The starting design is an antibody Fv set against a y4mF-family transcriptional regulator from Pseudomonadaceae.

Target sequence: MTPEQCAAARALLRWDQATLAEHAGVTRQTISSFERGARTLHPASHDGVEAAFIAAGVEFVENRGVILAKEEE

Starting design: VH: QVQLQQSGAEVKKPGESLKISCEASGYSFTELFIGWVRQMPGKGLEWMGIILLYNSFTRYSPPFQGQVTITADRSITTAYLEWSSLKASDTAMYYCARVDHRRGELRFNPWGQGTLVTVSS VL: DIQMTQSPDSLAVSLGERATINCESSQTLSVGSNGEYYLAWYQQKPGQPPKLLISWTDRLASGVPDRFSGSGSGTSFTLTISSLQAEDVAVYYCQQSYLLRLTFGQGTRLEIK

Predicted complex (target, then binder):
């Protein structure tokens, strides 16, 4: 997951950085620093952020994009 | 359709290790969460933890943190539940289930058939 | 963790009568973007794995008969069987999720009177 994918995924969900931080179990500052490119995420935090997005219905397309998964009922 | 196949029943002694499996078929690997649920004889359902096969992210229910290990092998879409040292109190039915996560809501559907684990001297 | 408490622990209902099972959470449950509370119900018949009945408080899972219904909001939720059938003898569980953590109620045993 790239910083740009993280910001785009938040936009698809209409989540601010604080909301993502709560779902992923990290601080808002951690998300902010990652999205600015100021630091990388620790592997555990990176995996937790991805899991929060996937649980919310985001799909990562390689390293290039993000989409919302189709609703299946 | 997603299908979950669990490994067969186990009869073990206290202190032995055990690793049971849950194989998924008919599903995209990148979207698959697998949850493990314990049911002690005559008791209710207890959530143990979940794993995302995409990156092996795990989350445990507090009573099970440090008591069991949940792992996965993405190449065969399989999740595992492992004990390093079984106790008699680990005697139970163990279910795996797909954690359906549409719109941020988590629910178990479908369920595996269960793996009965019996731990006795 | 959010505690989920079901009531009653067991009940007996005559065939064709209404059965009502309650589930209460220790705090207000999360809602989805559509305003629906995430609260699921499961049925477990003897010797079988559990089966999903209802998600989002009131949405029937595929293949579930329409005699089953769910309702509720906030901390209080209800599963109703409008006309009890013999095959409805089971244990029923409510379940919530929040921040990738899931919690079941203790279960309610339903029997025929």
């Amino acid at each position: 997951m790239t910083p740009e994918q993280c910001a785009a995924a938040r936009a698809l969900l209409r989540w601010d950085q604080a909301t993502l931080a709560e779902h992923a179990g990290v601080t808002r500052q951690t998300i902010s620093s990652f999205e600015r490119g100021a630091r990388t995420l620790h592997p555990a935090s990176h995996d937790g952020v991805e899991a929060a997005f996937i649980a919310a219905g985001v799909e990562f397309v390689e390293n290039r994009g993000v989409i919302l998964a189709k609703e299946e009922e | 359709q997603v299908q979950l196949q669990q490994s067969g029943a186990e009869v073990k002694k206290p202190g032995e290790s055990l690793k049971i499996s849950c194989e998924a078929s008919g599903y995209s690997f990148t979207e698959l969460f697998i949850g493990w649920v314990r049911q002690m004889p005559g008791k209710g359902l207890e959530w143990m933890g979940i794993i995302l096969l995409y990156n092996s992210f795990t989350r445990y229910s507090p009573p099970f943190q440090g008591q069991v290990t949940i792992t996965a092998d993405r190449s065969i879409t399989t999740a595992y539940l492992e004990w390093s040292s079984l106790k008699a109190s680990d005697t139970a039915m163990y279910y795996c289930a797909r954690v359906d996560h549409r719109r941020g809501e988590l629910r178990f559907n479908p369920w595996g058939q269960g793996t009965l684990v019996t731990v006795s001297s | 963790d959010i505690q989920m408490t079901q009531s009653p622990d067991s009940l007996a209902v005559s065939l064709g009568e209404r059965a009502t099972i309650n589930c209460e959470s220790s705090q207000t449950l999360s809602v989805g973007s559509n305003g629906e509370y995430y609260l699921a119900w499961y049925q477990q018949k003897p010797g079988q794995p559990p089966k999903l009945l209802i998600s989002w408080t009131d949405r029937l899972a595929s293949g579930v008969p329409d005699r089953f219904s769910g309702s509720g909001s906030g901390t209080s939720f209800t599963l109703t069987i409008s006309s009890l059938q013999a095959e409805d003898v089971a244990v029923y569980y409510c379940q919530q999720s929040y921040l990738l953590r899931l919690t079941f109620g203790q279960g309610t045993r339903l029997e025929i009177k």

Numbering runs sequentially along each chain. Binder residues are marked VH or VL, and all others belong to the target. VH covers the helical stretch from Asp47 to Ala55 and reaches the acidic tail at Glu71 and Glu72, while VL meets Glu22, His23, Ala51 and Glu73. All structures and binding changes here are computed, and none is confirmed by measurement. Each step is compared with the baseline, the best design so far.

Step 1 makes VH E31K and F57L. VH Glu31 lies against the like-charged Glu59, and VH Phe57 covers Asp47, Gly48 and Ala51. The pair is predicted to be strongly affinity-reducing. No reliable pose emerges, so neither substitution can be singled out.

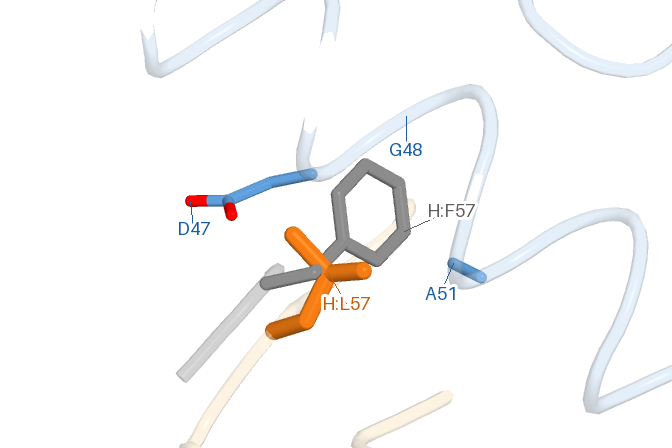
VH F57L beside Asp47, Gly48 and Ala51, with the old side chain gray, the new one orange and target residues blue. The close-ups each come from a single predicted structure, whose polar contacts are dashed; some don't hold up in repeat predictions, and the text doesn't count them.

Step 2 combines VH T30F, L52M and R103K. VH Thr30 has no steady contact, VH Leu52 rests on Ala51 and Ile54, and VH Arg103 pairs with Glu71. Following these changes, the binder is expected to bind far less tightly. The phenylalanine finds no partner and the methionine keeps the leucine's contacts, but the lysine touches Glu71 without a salt bridge. VH Tyr54 also leaves Ile54, and VH Asn55 loses its hydrogen bond to Glu50. These losses probably outweigh a new bond from VH Arg59 to the His23 backbone.

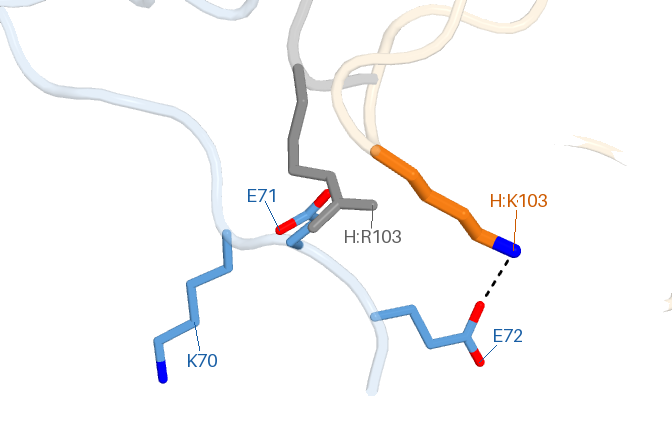
VH R103K near Glu71, with the old binder laid onto the new pose.

Step 3 tries VH F33I and R102N with VL L99N. VH Phe33 covers Ala51, Ile54 and Ala55, VH Arg102 forms a salt bridge with Glu72, and VL Leu99 lies on Glu22 and His23. The variant sharply reduces predicted binding. Its placement is uncertain, perhaps because several parts of the interface change together.

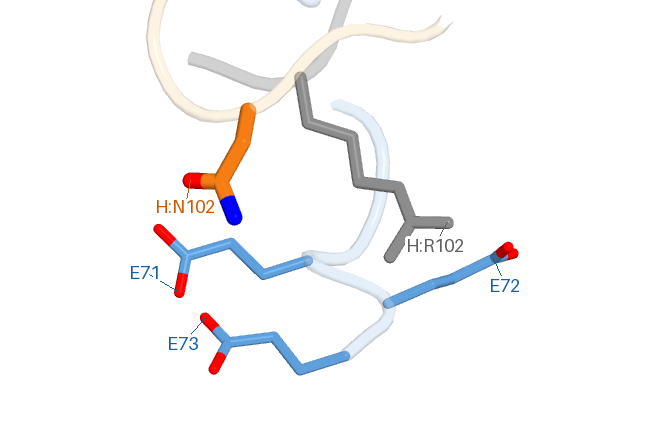
VH R102N near Glu71, Glu72 and Glu73, overlaid on the earlier pose.

Step 4 makes VH Y54K and R102S with VL Y98L. VH Tyr54 touches Ile54, VH Arg102 holds Glu72, and VL Tyr98 hydrogen-bonds to Glu22. Together they weaken predicted binding. The lysine pairs with Glu50, the serine bonds to Glu71, and the leucine has no steady contact. The new polar contacts apparently fail to repay those surrendered.

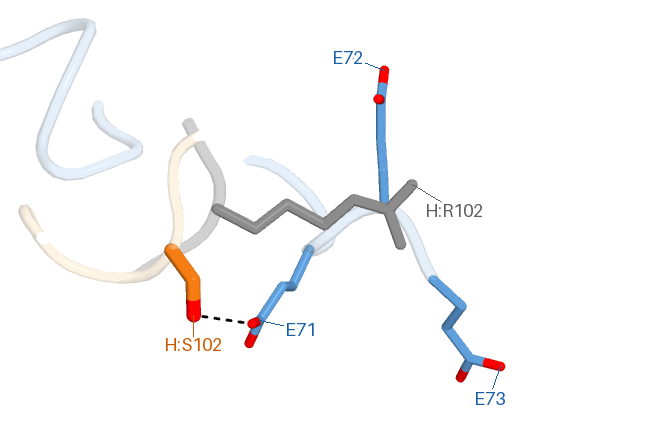
VH R102S beside Glu71, Glu72 and Glu73.

Step 5 brings VH N55P, R103K and G104K. VH Asn55 hydrogen-bonds to Glu50 and the Asp47 backbone, VH Arg103 pairs with Glu71, and VH Gly104 grazes Ala55 and Ala56. The prediction is a large loss of affinity. No dependable pose is found. Proline cannot donate hydrogen bonds, which may contribute.

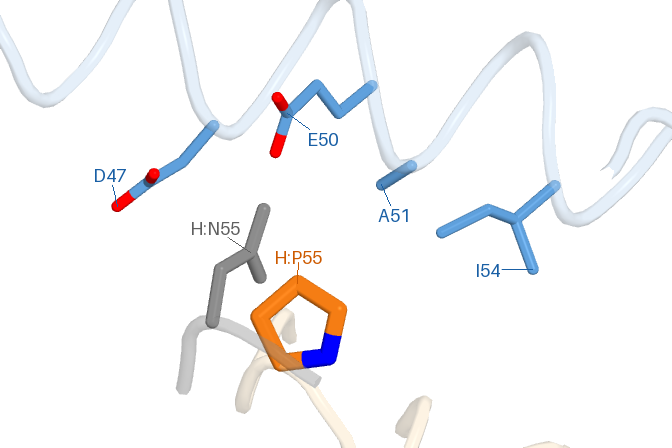
VH N55P beside Asp47, Glu50, Ala51 and Ile54.

Step 6 combines VH E31D, F33Q and L52Y. VH Glu31 adjoins Glu59, while VH Phe33 and VH Leu52 share Ala51 and Ile54. This binder is expected to hold the target much less tightly. Its pose is unresolved, but a polar amide and a bulky ring plausibly fit that nonpolar patch poorly.

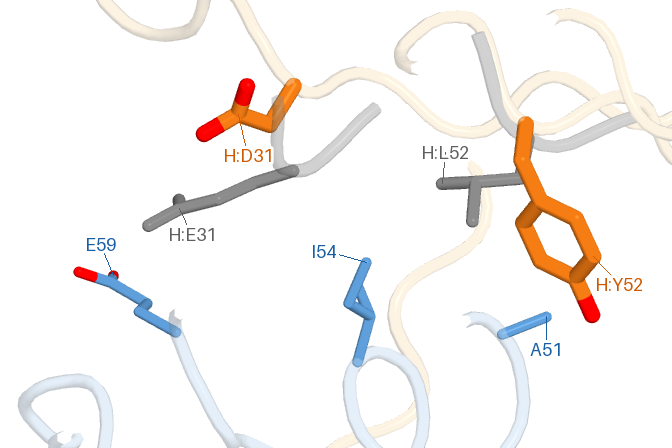
VH L52Y and E31D near Ala51, Ile54 and Glu59, overlaid on the earlier pose.

Step 7 tries VH N55F, F57Y and R103S. These replace, respectively, the hydrogen bonds to Asp47 and Glu50, the ring over Gly48, and the partner of Glu71. Computed binding drops steeply. The model settles on no pose, possibly because polar anchors disappear at both ends of the site.

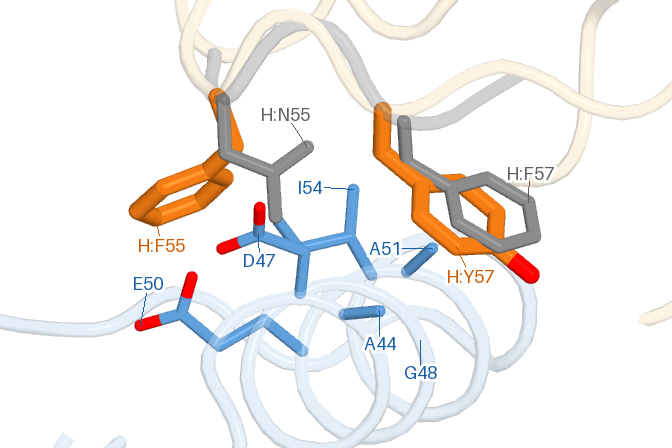
VH N55F and F57Y near Asp47, Gly48 and Glu50, overlaid on the earlier pose.

Step 8 pairs VH F33I with VL L99F, altering the residues that cover Ala51, Ile54 and Ala55, and Glu22 and His23, respectively. The pair greatly weakens predicted binding. No trustworthy pose results. Both replacements are hydrophobic, suggesting that shape matters as well as nonpolar character.

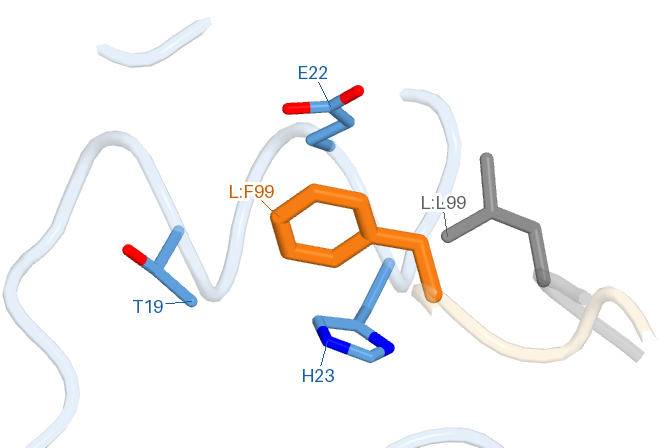
VL L99F beside Thr19, Glu22 and His23.

Step 9 makes VH F57Y and VL L99R, where the old residues lie over Asp47, Gly48 and Ala51, and against Glu22 and His23, respectively. The computed verdict is strongly affinity-reducing. Both new residues keep those contacts, and the arginine adds a hydrogen bond to the Glu22 backbone, so the contacts do not explain the loss.

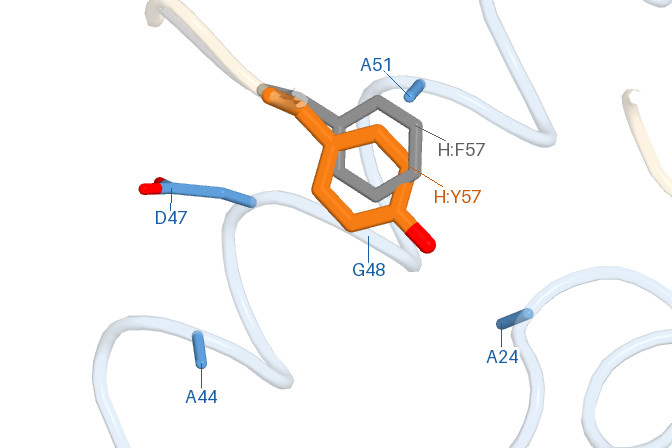
VH F57Y beside Asp47, Gly48 and Ala51.

Step 10 applies VH F57G and VL L99S to those same residues, the ring over Gly48 and the leucine against Glu22 and His23. Following these substitutions, much looser binding is expected. There is no clear pose, and such small residues presumably leave both surfaces uncovered.

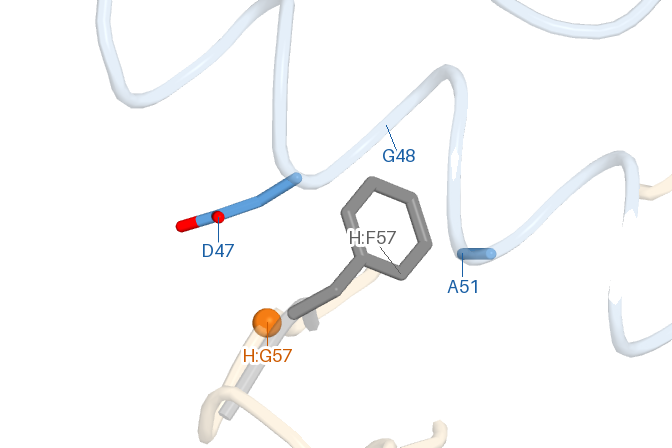
VH F57G near Asp47, Gly48 and Ala51, overlaid on the earlier pose.

Step 11 combines VH N55M and G104L with VL Y98F. VH Asn55 bonds to Asp47 and Glu50, VH Gly104 skims Ala55 and Ala56, and VL Tyr98 bonds to Glu22. The variant cuts predicted binding heavily. It cannot be placed reliably, perhaps because neither methionine nor phenylalanine can reproduce those hydrogen bonds.

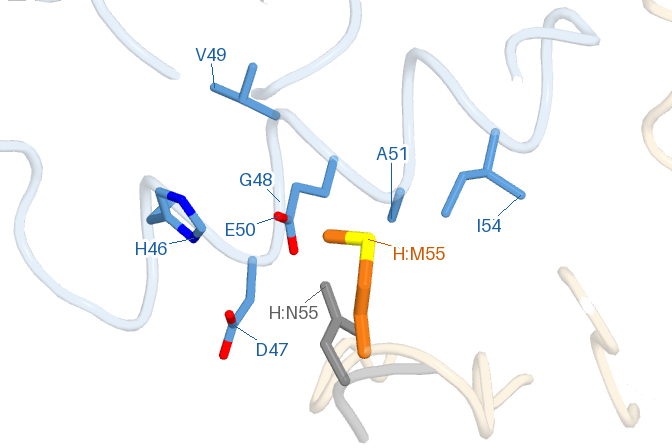
VH N55M near Asp47 and Glu50, overlaid on the earlier pose.

Step 12 tries VH N55H and G104F with VL R59H. VH Asn55 anchors Asp47 and Glu50, VH Gly104 lies near Ala55 and Ala56, and VL Arg59 pairs with Glu73. These greatly weaken modelled binding. The pose is again uncertain. Histidine may lack the asparagine's geometry, or the phenylalanine may crowd the helix.

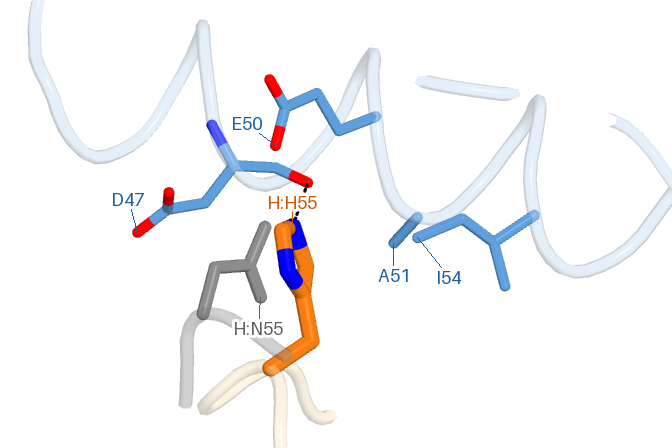
VH N55H beside Asp47, Glu50, Ala51 and Ile54.

Step 13 makes VH Y54D and F57N, replacing the rings on Ile54 and on Asp47, Gly48 and Ala51. The pair is predicted to be severely affinity-reducing. No convincing pose appears. Aromatic packing is probably lost, and the aspartate adds negative charge near an acidic surface.

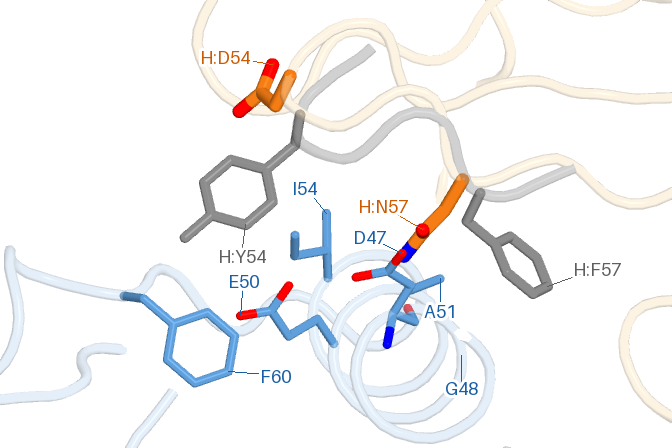
VH F57N and Y54D near Asp47, Glu50 and Ile54, overlaid on the earlier pose.

Step 14 combines VH E31R, R102S and G104A. VH Glu31 faces Glu59, VH Arg102 pairs with Glu72, and VH Gly104 brushes Ala55 and Ala56. The binder is now expected to bind more tightly, and all three substitutions enter the baseline. The arginine packs against Ile54 and Ala69, and the serine bonds to Glu71. The alanine touches Ala56 and makes a backbone hydrogen bond with Ala55, although VH His101 loses its bond to the Ile54 backbone. Relieved repulsion and a closer fit may both help, but credit cannot be divided. R102S also appeared in the weaker step 4 variant, so its companions matter.

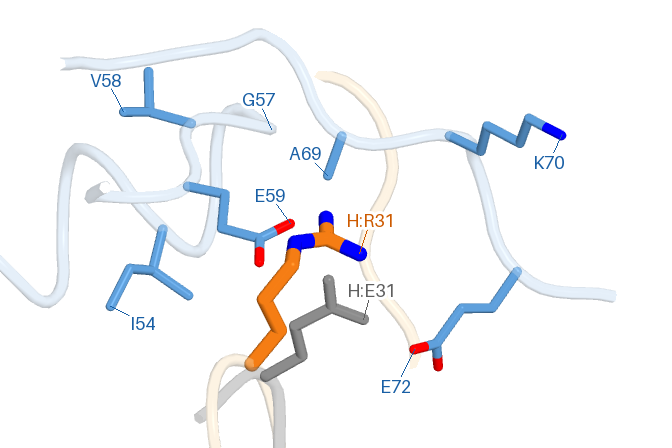
VH E31R among Ile54, Glu59 and Ala69.

Step 15 pairs VH D100M with VL L100M. VH Asp100 barely reaches Glu72, and VL Leu100 rests on Ala51. The variant improves predicted binding and becomes the baseline. VH Met100 packs against Glu73, and VL Met100 spans Ala51 and Ala52. VH Arg31 also reaches Glu59, and VH His101 regains its bond to Ile54. Removing an acid near the acidic tail and covering more of the helix are both plausible benefits.

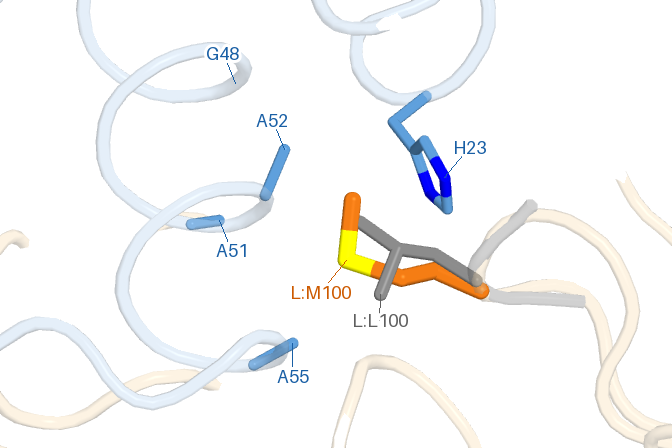
VL L100M beside Ala51 and Ala52.

Step 16 tries VH Y54K with VL L29V and E36R. VH Tyr54 now touches Ile54 and Phe60, while neither VL residue has a steady contact. The set leaves predicted binding about unchanged and is not kept. The lysine pairs with Glu50 and the arginine with Glu71, while the valine stays unengaged. These and other gains seem to be offset by lost packing from the tyrosine, VH Arg31 and VH Leu52.

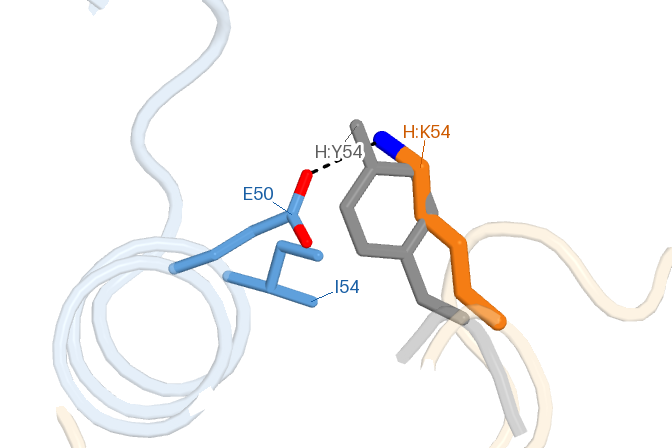
VH Y54K near Glu50 and Ile54, with the old binder laid onto the new pose.

Step 17 makes VH F33L and S102R. VH Phe33 covers Ala51 and Ala55, and VH Ser102 bonds to Glu71. The prediction is strongly affinity-reducing, so the baseline stands. The arginine forms a salt bridge with Glu71, but the leucine reaches only Ala55. Despite new contacts elsewhere, VH Tyr54 loses Phe60, VH Asn55 its bond to Glu50, and VH Phe57 its packing on Asp47. The grip on the helix may have loosened.

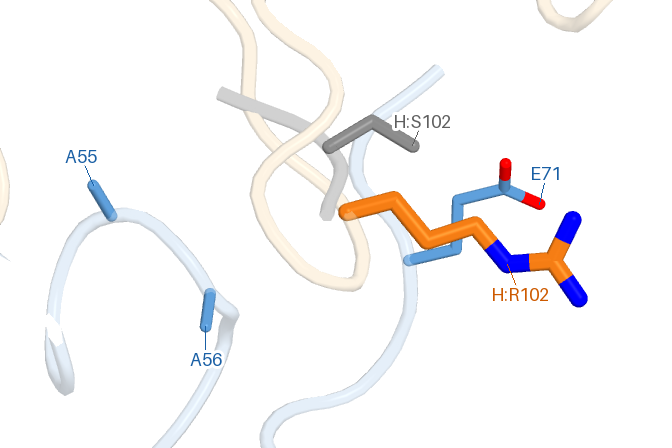
VH S102R beside Ala55, Ala56 and Glu71.

Step 18 pairs VH S56G with VL N34Y, at positions with no steady target contact. This binder is expected to bind about as tightly as the baseline, which stays. Neither new residue engages the target, which probably explains the small effect, though VH Met100 loses contact with Glu73.

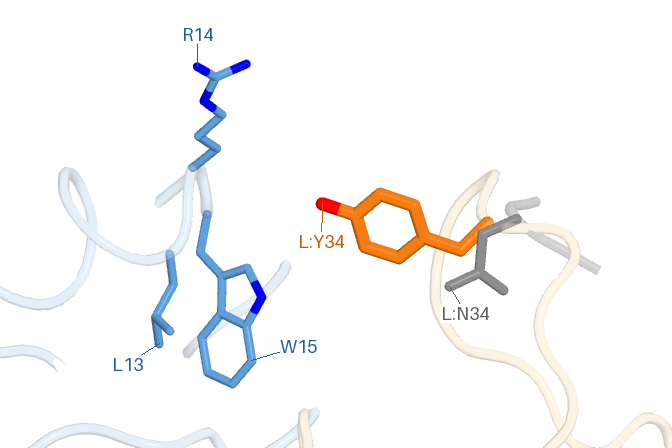
VL N34Y with Leu13, Arg14 and Trp15.

The best design comes from step 15 and carries VH E31R, D100M, R102S and G104A with VL L100M. Its interface is confidently modelled, and it is predicted to bind far better than the start.

Final design: VH: QVQLQQSGAEVKKPGESLKISCEASGYSFTRLFIGWVRQMPGKGLEWMGIILLYNSFTRYSPPFQGQVTITADRSITTAYLEWSSLKASDTAMYYCARVMHSRAELRFNPWGQGTLVTVSS VL: DIQMTQSPDSLAVSLGERATINCESSQTLSVGSNGEYYLAWYQQKPGQPPKLLISWTDRLASGVPDRFSGSGSGTSFTLTISSLQAEDVAVYYCQQSYLMRLTFGQGTRLEIK

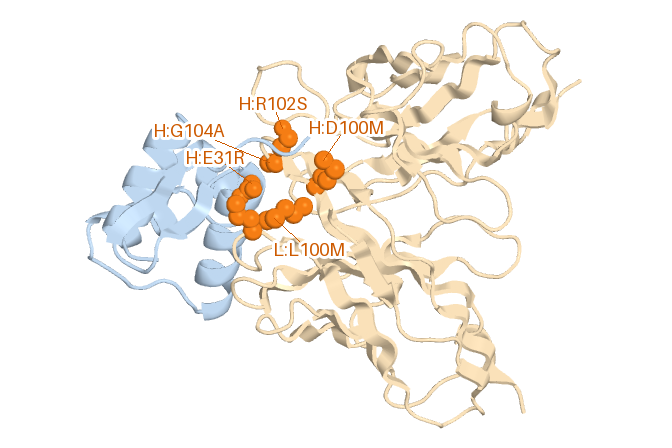
The final complex, with the target pale blue, the binder pale orange and side chains that differ from the start as orange spheres.

The predictions favor close nonpolar coverage of the target's alanine-rich helix and its neighbors. VH Phe33, Leu52, Tyr54 and Phe57 supply it, along with VL Met100, while VL Leu99 and VL Val31 reach His23. VH Asn55 and VH His101 add hydrogen bonds to the helix. Every variant replacing VH Phe33, Leu52, Asn55 or Phe57, or VL Leu99, fares far worse, although none changes one residue alone.

Around the acidic edge, the predictions favor arginine at VH 31, methionine at VH 100 and serine at VH 102, with a small alanine at VH 104 against the helix end. They argue against acids facing the target's glutamates, bulky side chains at VH 104, and giving up established packing merely to gain a salt bridge.